User: A phenylalanine in a loop stands out at this site on a putative apicomplexan acyl-CoA binding protein. I have an antibody Fv designed against it.

Target: MLDQDFQNATKYVAETKSMKVTNDQKLSFYKYYKQATVGDCNTERPGFYKLEEKAKWDSWNSVKGMSSDAAKEAYVNLLTSIQPSWRG

Starting Fv: VH: EVQLVESGGGLVQPGGSLRLSCAASGFTVSDDVMHWVRQAPGKGLEWVARISLRESSTRYADSVKGRFTISADTSKNTAYLQMNSLRAEDTAVYYCAREPEGKIGTYGSFDYWGQGTLVTVSS VL: DIQMTQSPSSLSASVGDRVTITCRASQDIKLELLNLLAWYQQKPGKAPKLLIYWAISLQSGVPSRFSGSGSGTDFTLTISSLQPEDFATYYCQQSYDDPYTFGQGTKVEIK

Predicted complex (target, then binder):
């Protein structure tokens, strides 16, 4: 079930420190998580010297319009592509 | 193609003034943060100043604060560094550099640099 | 200010060698996701060229023999197989806090 898959995937990502990810993959996990759990980006773009916060915001805003279910699926698919055995 | 071209360097006496220009093409100076970075002969790189038109902000290194002013003219797509009360220790090649701000990219780094313009402050 | 210390100050190596250069920040420069550390190459008489941003991301157009690693305070630039065009001075730079600061540079000479 997609909702359970998503919850299991987010737990796996949070708990698995040995998983090697690129910076783009880190931001992609973030954007899909926010789109899935919050919806469209609904905050103002971070200002002055908030470089990581800007990168996170830009990433989240780039998936505006994606449904919660599509975002959950994208999150799970990203994890599966990086660590095919994550389900065990 | 992004390009940055500095001009305005030269020989000046201590206490004098110079205005450096950084002509940009391939992007709009109001979209990204424009920086000046200098390099004294045989030495490393030192950040000098930045301007973000998007955020209406300027910042300066302590070594130049009160003497240098960074500005930009969007109609000419050009950033400037006005250097007053010049000192011998200001002798350097001055580079302008772009820090991406409005797109996914290399936040916190300088992805394009100009060729540099030499400023020599000597009596 | 955050001080960036590079090691070694200079090195000589042969074409084909694996070269490593280290950069140490005087404080932790990692945020939640990203390490705000860049690497530049500068050849004599030329402007610096961005190689690596956010500690590990390769800039577009940079050969894959260049790679970055490290987190927090300790970072490494690696050239996996040194080429004649790679002799240059290399700088690290932090953007975690104002002012942005550079390492003192590492000069790589080819034997």

Advisor: The structures and binding effects here are computed estimates, untested by experiment. HC and LC mark the antibody's heavy and light chains, numbered sequentially; unmarked residues are the target's. The parent is the best design so far.

User: LC Leu33 packs against Glu52 and Lys56, and its backbone hydrogen-bonds to Lys26 and Glu52. Report the expected outcome of LC Leu33→Phe.

Advisor: Binding is likely impaired, and no reliable pose emerges. The ring may be too bulky here.

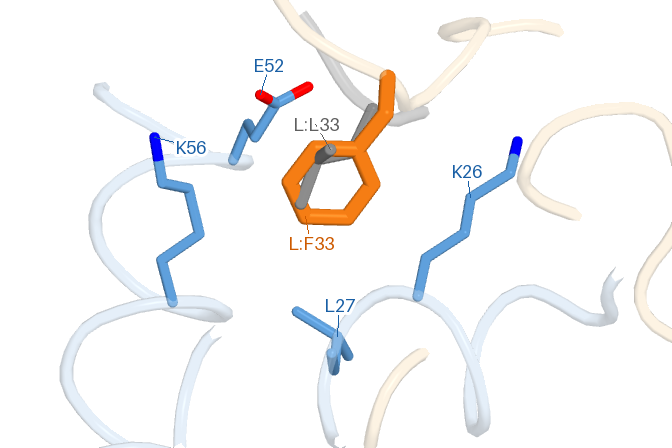
LC Leu33→Phe near Lys26, Glu52 and Lys56, with the old side chain gray, the new orange and target residues blue. Here and below, any dashes link polar atoms that lie close in one sampled model; the text goes by what most predictions agree on, which may be fewer bonds.

User: Should I order HC Tyr107→Met/LC Leu31→Phe/LC Leu33→Ile/LC Asp98→Thr? HC Tyr107 contacts Leu51, Lys54, Ala55 and Asp58, LC Leu31 and LC Leu33 meet Glu52, and LC Asp98 bonds to Tyr49.

Advisor: Predicted binding is about the same, so the parent stays. Hydrogen bonds to Asp58 and Tyr49 disappear, while LC Ile33 keeps the backbone bonds and adds packing on Lys26, perhaps compensating.

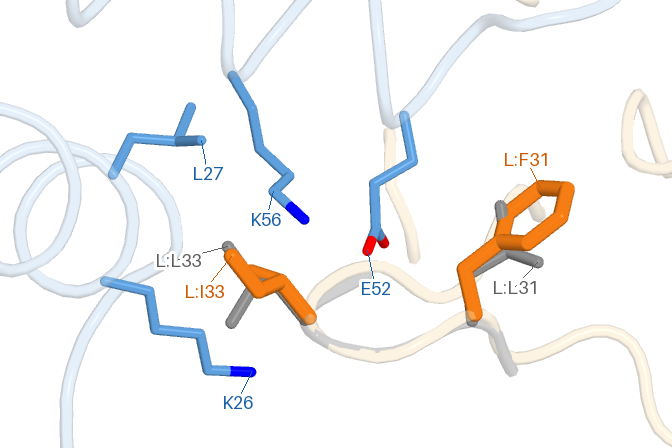
LC Leu33→Ile/LC Leu31→Phe near Lys26, Glu52 and Lys56.

User: HC Arg50 contacts Phe48 and Tyr49, HC Arg54 lies near Arg45, HC Glu55 bonds to Phe48's backbone and Lys54, and HC Gly108 grazes Leu51. Is binding lost with HC Arg50→His/HC Arg54→Lys/HC Glu55→Asp/HC Gly108→Asn?

Advisor: Yes, predicted binding falls sharply, with no dependable pose. Shorter side chains may miss the Phe48 loop, but no single mutation can be blamed.

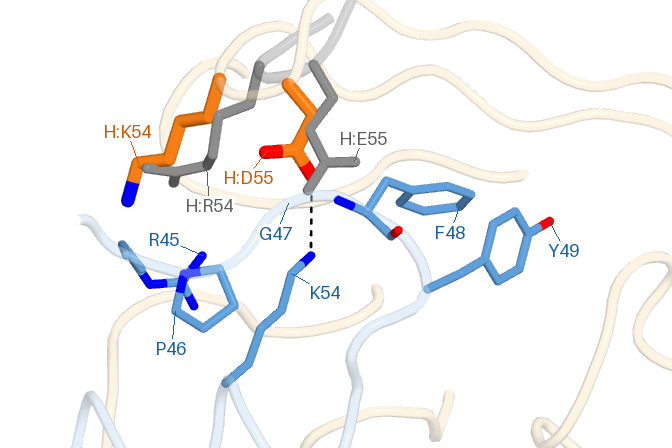
HC Glu55→Asp/HC Arg54→Lys near Arg45, Phe48 and Lys54.

User: What happens with HC Arg50→Asn, replacing the arginine that packs on Phe48 and hydrogen-bonds to Tyr49?

Advisor: Binding likely stays put, and the parent remains. The asparagine only brushes Phe48, and LC Asp98 also lets go of Tyr49, suggesting those Tyr49 bonds are dispensable.

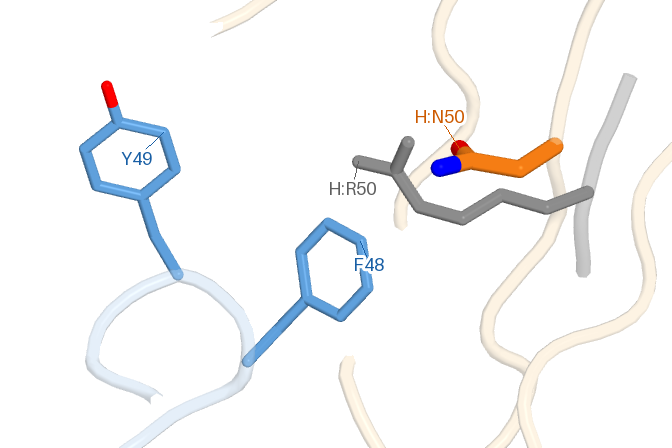
HC Arg50→Asn beside Phe48 and Tyr49.

User: LC Leu34 rests against Asn23 and Glu52, bonding to the latter through its backbone. What is expected of LC Leu34→Glu?

Advisor: Binding is likely much impaired, with no credible pose. A carboxylate beside Glu52 probably trades nonpolar packing for repulsion.

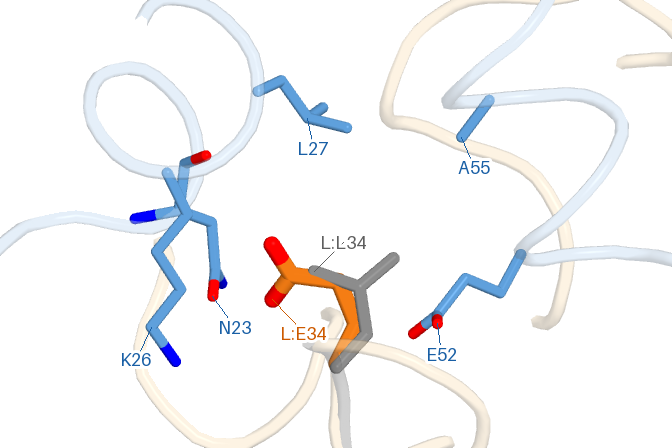
LC Leu34→Glu, laid onto the parent's pose, near Asn23 and Glu52.

User: LC Ile56 packs against Asn23. Does LC Ile56→Asn bind better or worse?

Advisor: Worse, by prediction, and the pose becomes uncertain. Although Asn23 is polar, nonpolar cover may suit it better than another amide.

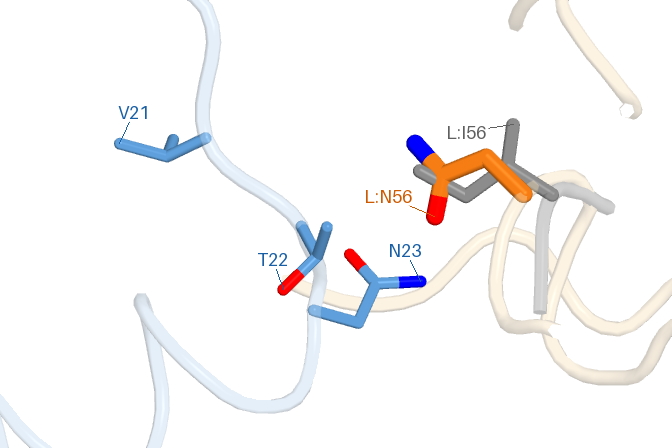
LC Ile56→Asn near Val21, Thr22 and Asn23.

User: HC Glu101 has a backbone hydrogen bond with Arg45. Is binding lost with HC Glu101→Arg/HC Gly108→Lys/LC Leu31→Phe/LC Ile56→Phe, which also alters contacts with Leu51, Glu52 and Asn23?

Advisor: Yes, the predicted decline is steep, and no pose is convincing. Added positive charge near Arg45 and Lys54 is one suspect, added bulk another.

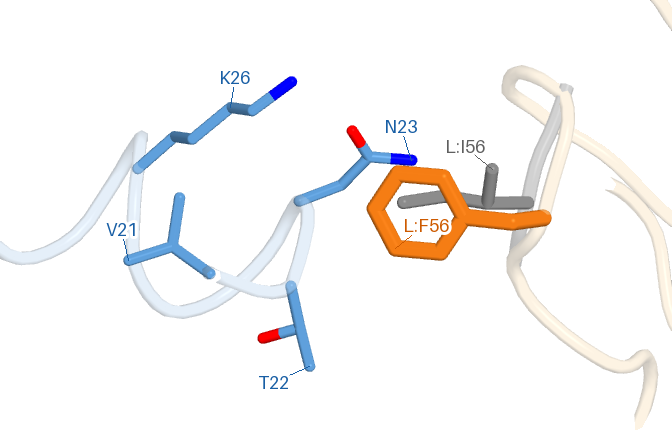
LC Ile56→Phe, laid onto the parent's pose, near Val21, Asn23 and Lys26.

User: What happens with HC Glu55→Asn/HC Tyr107→Leu/HC Gly108→Glu/LC Leu34→Met? The originals touch Phe48, Asp58, Leu51 and Glu52, respectively.

Advisor: Binding likely drops far, leaving no trustworthy pose. Every variant enlarging HC Gly108 fares badly, hinting at limited room, though that mutation never comes alone.

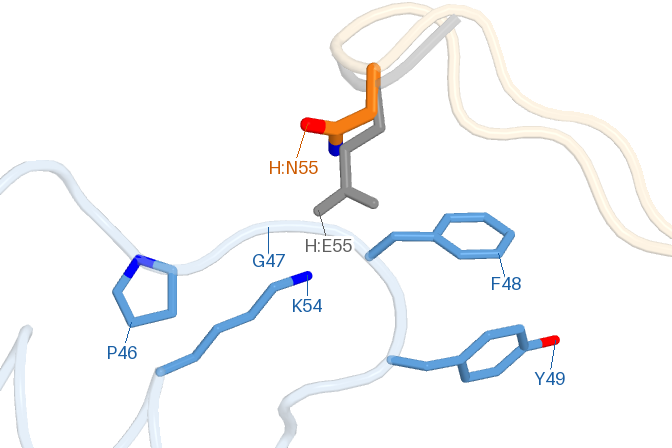
HC Glu55→Asn, laid onto the parent's pose, near Gly47, Phe48 and Lys54.

User: HC Ser57 skims Phe48 and LC Tyr100 packs against Tyr49. Report on HC Arg50→Lys/HC Arg54→Tyr/HC Ser57→Arg/LC Tyr100→Arg, which also replaces the arginines near Tyr49 and Arg45.

Advisor: Binding is likely impaired, and the pose is unresolved. Long cationic side chains may fit the aromatic pair poorly, but the cause isn't isolated.

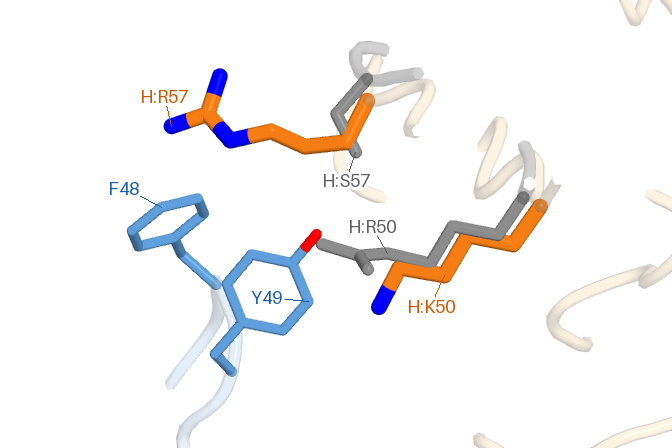
HC Arg50→Lys/HC Ser57→Arg beside Phe48 and Tyr49.

User: HC Glu55 packs on Gly47 and Phe48, hydrogen-bonds to Phe48's backbone and salt-bridges Lys54. Is HC Glu55→Trp better or worse?

Advisor: Better; predicted binding improves, making this the parent. Both polar bonds go, but the indole lies against Gly47 and Phe48, HC Ser52 now packs on Phe48, and HC Arg54 no longer sits close to the like-charged Arg45. Broad nonpolar cover apparently outweighs the salt bridge.

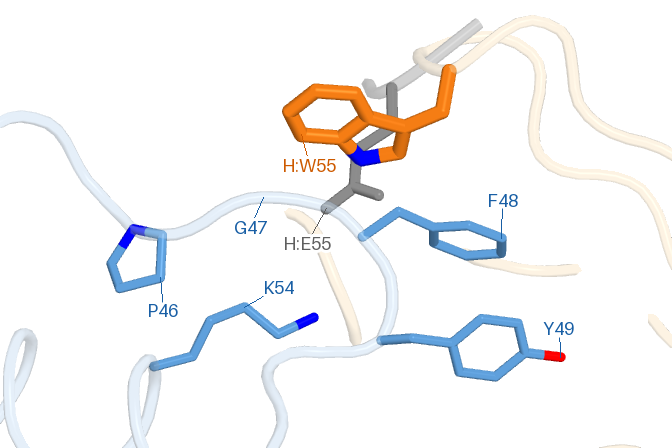
HC Glu55→Trp near Gly47, Phe48 and Lys54.

User: Is binding lost with HC Ser52→Tyr, replacing that serine against Phe48?

Advisor: Yes, expected binding declines greatly, without a reliable pose. In this parent's arrangement, the ring may lack room.

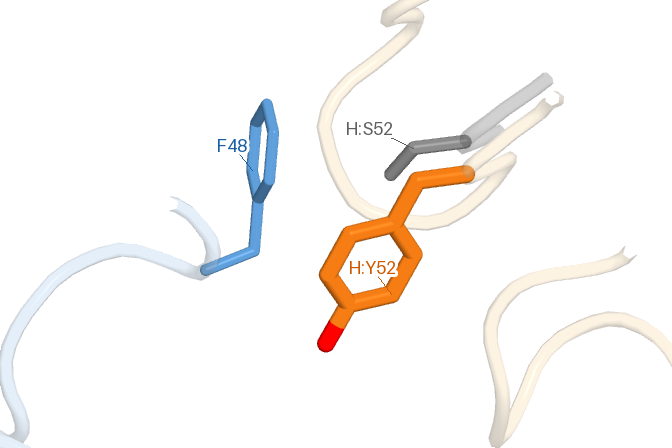
HC Ser52→Tyr beside Phe48.

User: LC Leu31 packs against Glu52. What happens with LC Leu31→Phe alone?

Advisor: Binding likely goes down. The ring still meets Glu52, so the contacts don't explain the loss, and the earlier neutral combination may have masked a cost.

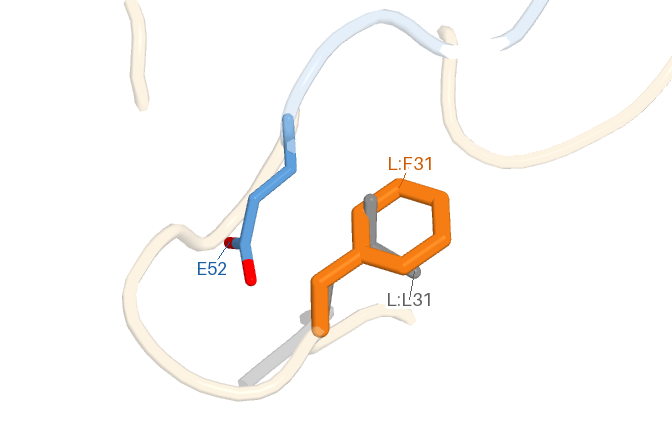
LC Leu31→Phe beside Glu52.

User: LC Tyr100 leans on Tyr49. Report the expected outcome of LC Tyr100→Phe.

Advisor: Binding is likely impaired. The packing persists, and HC Glu99 even gains a hydrogen bond to Tyr49. The hydroxyl seems useful, though the contacts don't show why.

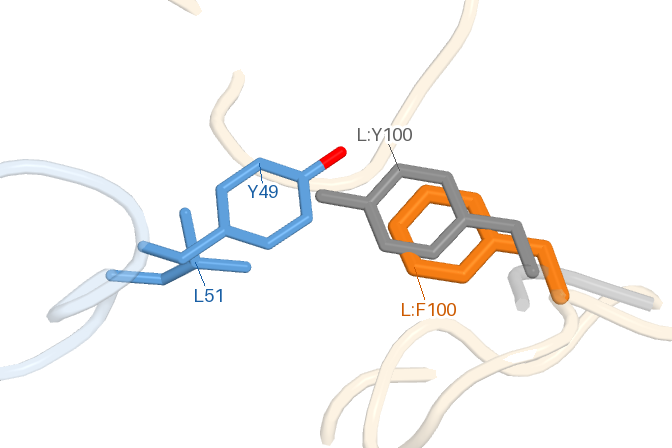
LC Tyr100→Phe near Tyr49 and Leu51.

User: HC Ile104 packs against Asp58. Is HC Ile104→Pro worth ordering?

Advisor: Predicted binding is far better, and this becomes the parent. Proline keeps the same contact, so the gain may come from stiffening CDR-H3 in a suitable shape.

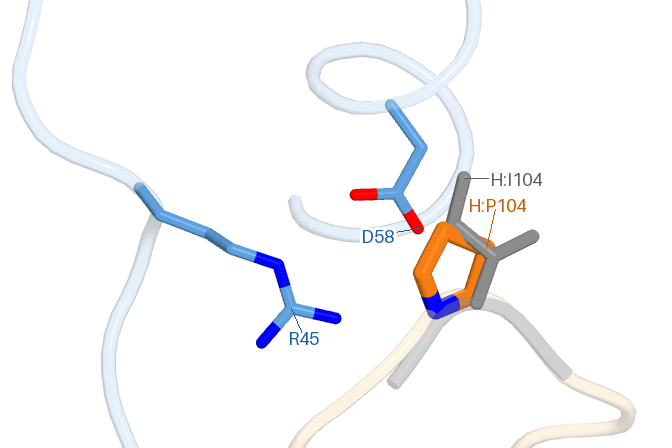
HC Ile104→Pro near Arg45 and Asp58.

User: HC Ser52 contacts Phe48 and LC Leu31 contacts Glu52, while HC Gly102 and LC Leu36 now just graze Arg45 and Leu51. Is binding lost with HC Ser52→Tyr/HC Gly102→Asn/LC Leu31→Gly/LC Leu36→Trp?

Advisor: No, it's predicted to improve, and all four carry forward. LC Trp36 packs on Leu51 and Glu52 and hydrogen-bonds to the latter, while LC Gly31 hardly reaches it. HC Asn102 has no steady contact and HC Pro104 leaves Asp58, but HC Glu101 gains a salt bridge to Arg45, and LC Leu33 reaches Tyr30. HC Tyr52, harmful alone, now packs on Phe48, perhaps accommodated by the other mutations or the proline. Credit belongs to the combination.

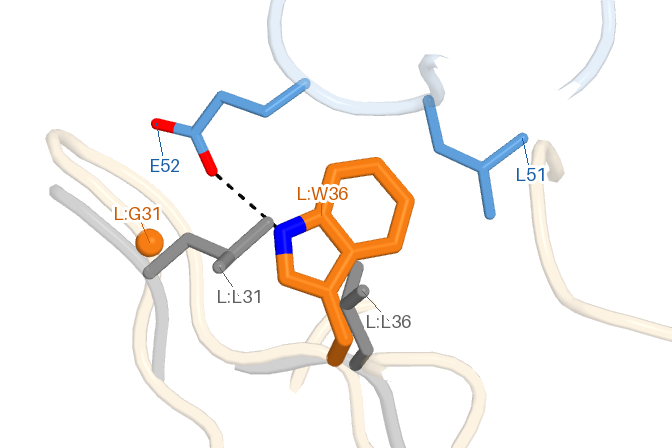
LC Leu36→Trp/LC Leu31→Gly beside Leu51 and Glu52.

User: HC Tyr52 meets Phe48, HC Glu101 salt-bridges Arg45 and Lys54, LC Trp54 packs on Asn23 and Leu27, and LC Ser57 hydrogen-bonds to Asn23. What happens with HC Tyr52→Met/HC Glu101→Tyr/LC Trp54→Ser/LC Ser57→Asn?

Advisor: Binding likely goes down a long way. Phe48 stays covered and new hydrogen bonds form, but both salt bridges vanish, as do the Leu27 contact and LC Ile56's packing on Asn23. Those losses probably dominate.

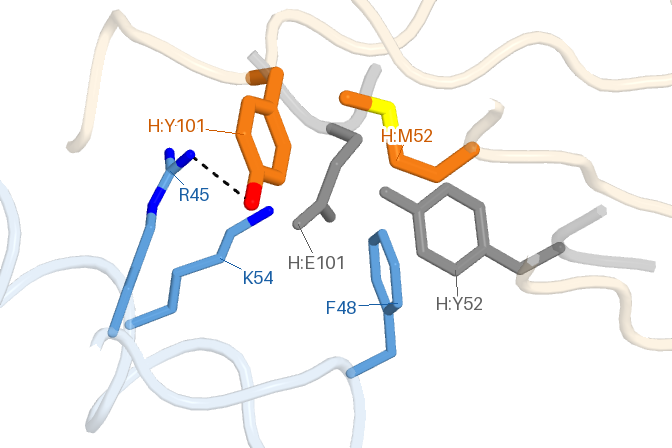
HC Glu101→Tyr/HC Tyr52→Met near Arg45, Phe48 and Lys54.

User: Which design is best overall, and what does this target want?

Advisor: The best carries HC Ser52→Tyr/HC Glu55→Trp/HC Gly102→Asn/HC Ile104→Pro/LC Leu31→Gly/LC Leu36→Trp and is predicted to bind far better than the start.

Final Fv: VH: EVQLVESGGGLVQPGGSLRLSCAASGFTVSDDVMHWVRQAPGKGLEWVARIYLRWSSTRYADSVKGRFTISADTSKNTAYLQMNSLRAEDTAVYYCAREPENKPGTYGSFDYWGQGTLVTVSS VL: DIQMTQSPSSLSASVGDRVTITCRASQDIKGELLNWLAWYQQKPGKAPKLLIYWAISLQSGVPSRFSGSGSGTDFTLTISSLQPEDFATYYCQQSYDDPYTFGQGTKVEIK

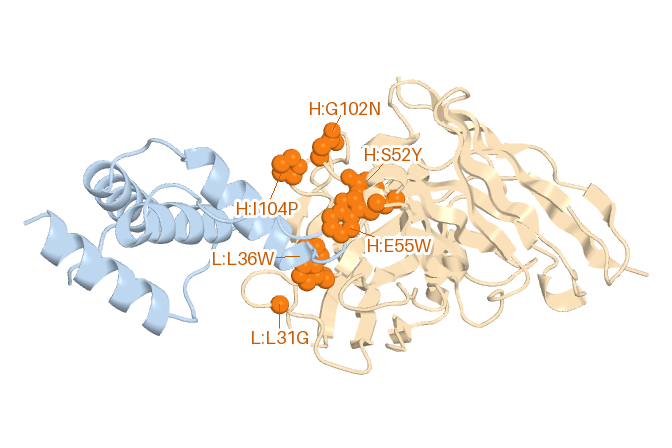
The final complex, with the target pale blue, the binder pale orange and changed side chains as orange spheres.

The predictions favor aromatic cover for Gly47 and Phe48, chiefly from HC Trp55, with HC Tyr52 fitting only in the right context. Hydrogen bonds to Tyr49 appear optional. In CDR-H3 they favor HC Pro104, and the best design has an acid, HC Glu101, between Arg45 and Lys54, with HC Tyr107 bonding to Arg45 and Asp58.

Glu52 is held by backbone bonds from LC residues 32 to 34, with aliphatic side chains at LC 33 and 34 and LC Trp36 alongside. LC Glu32 pairs with Lys56, while LC Trp54, LC Ile56 and LC Ser57 surround Asn23.

The predictions disfavor an acid at LC 34, asparagine at LC 56, and phenylalanine at LC 31, 33 or 100. Less certainly, since the evidence comes from combinations, avoid enlarging HC Gly108 or replacing HC Glu101 and LC Trp54.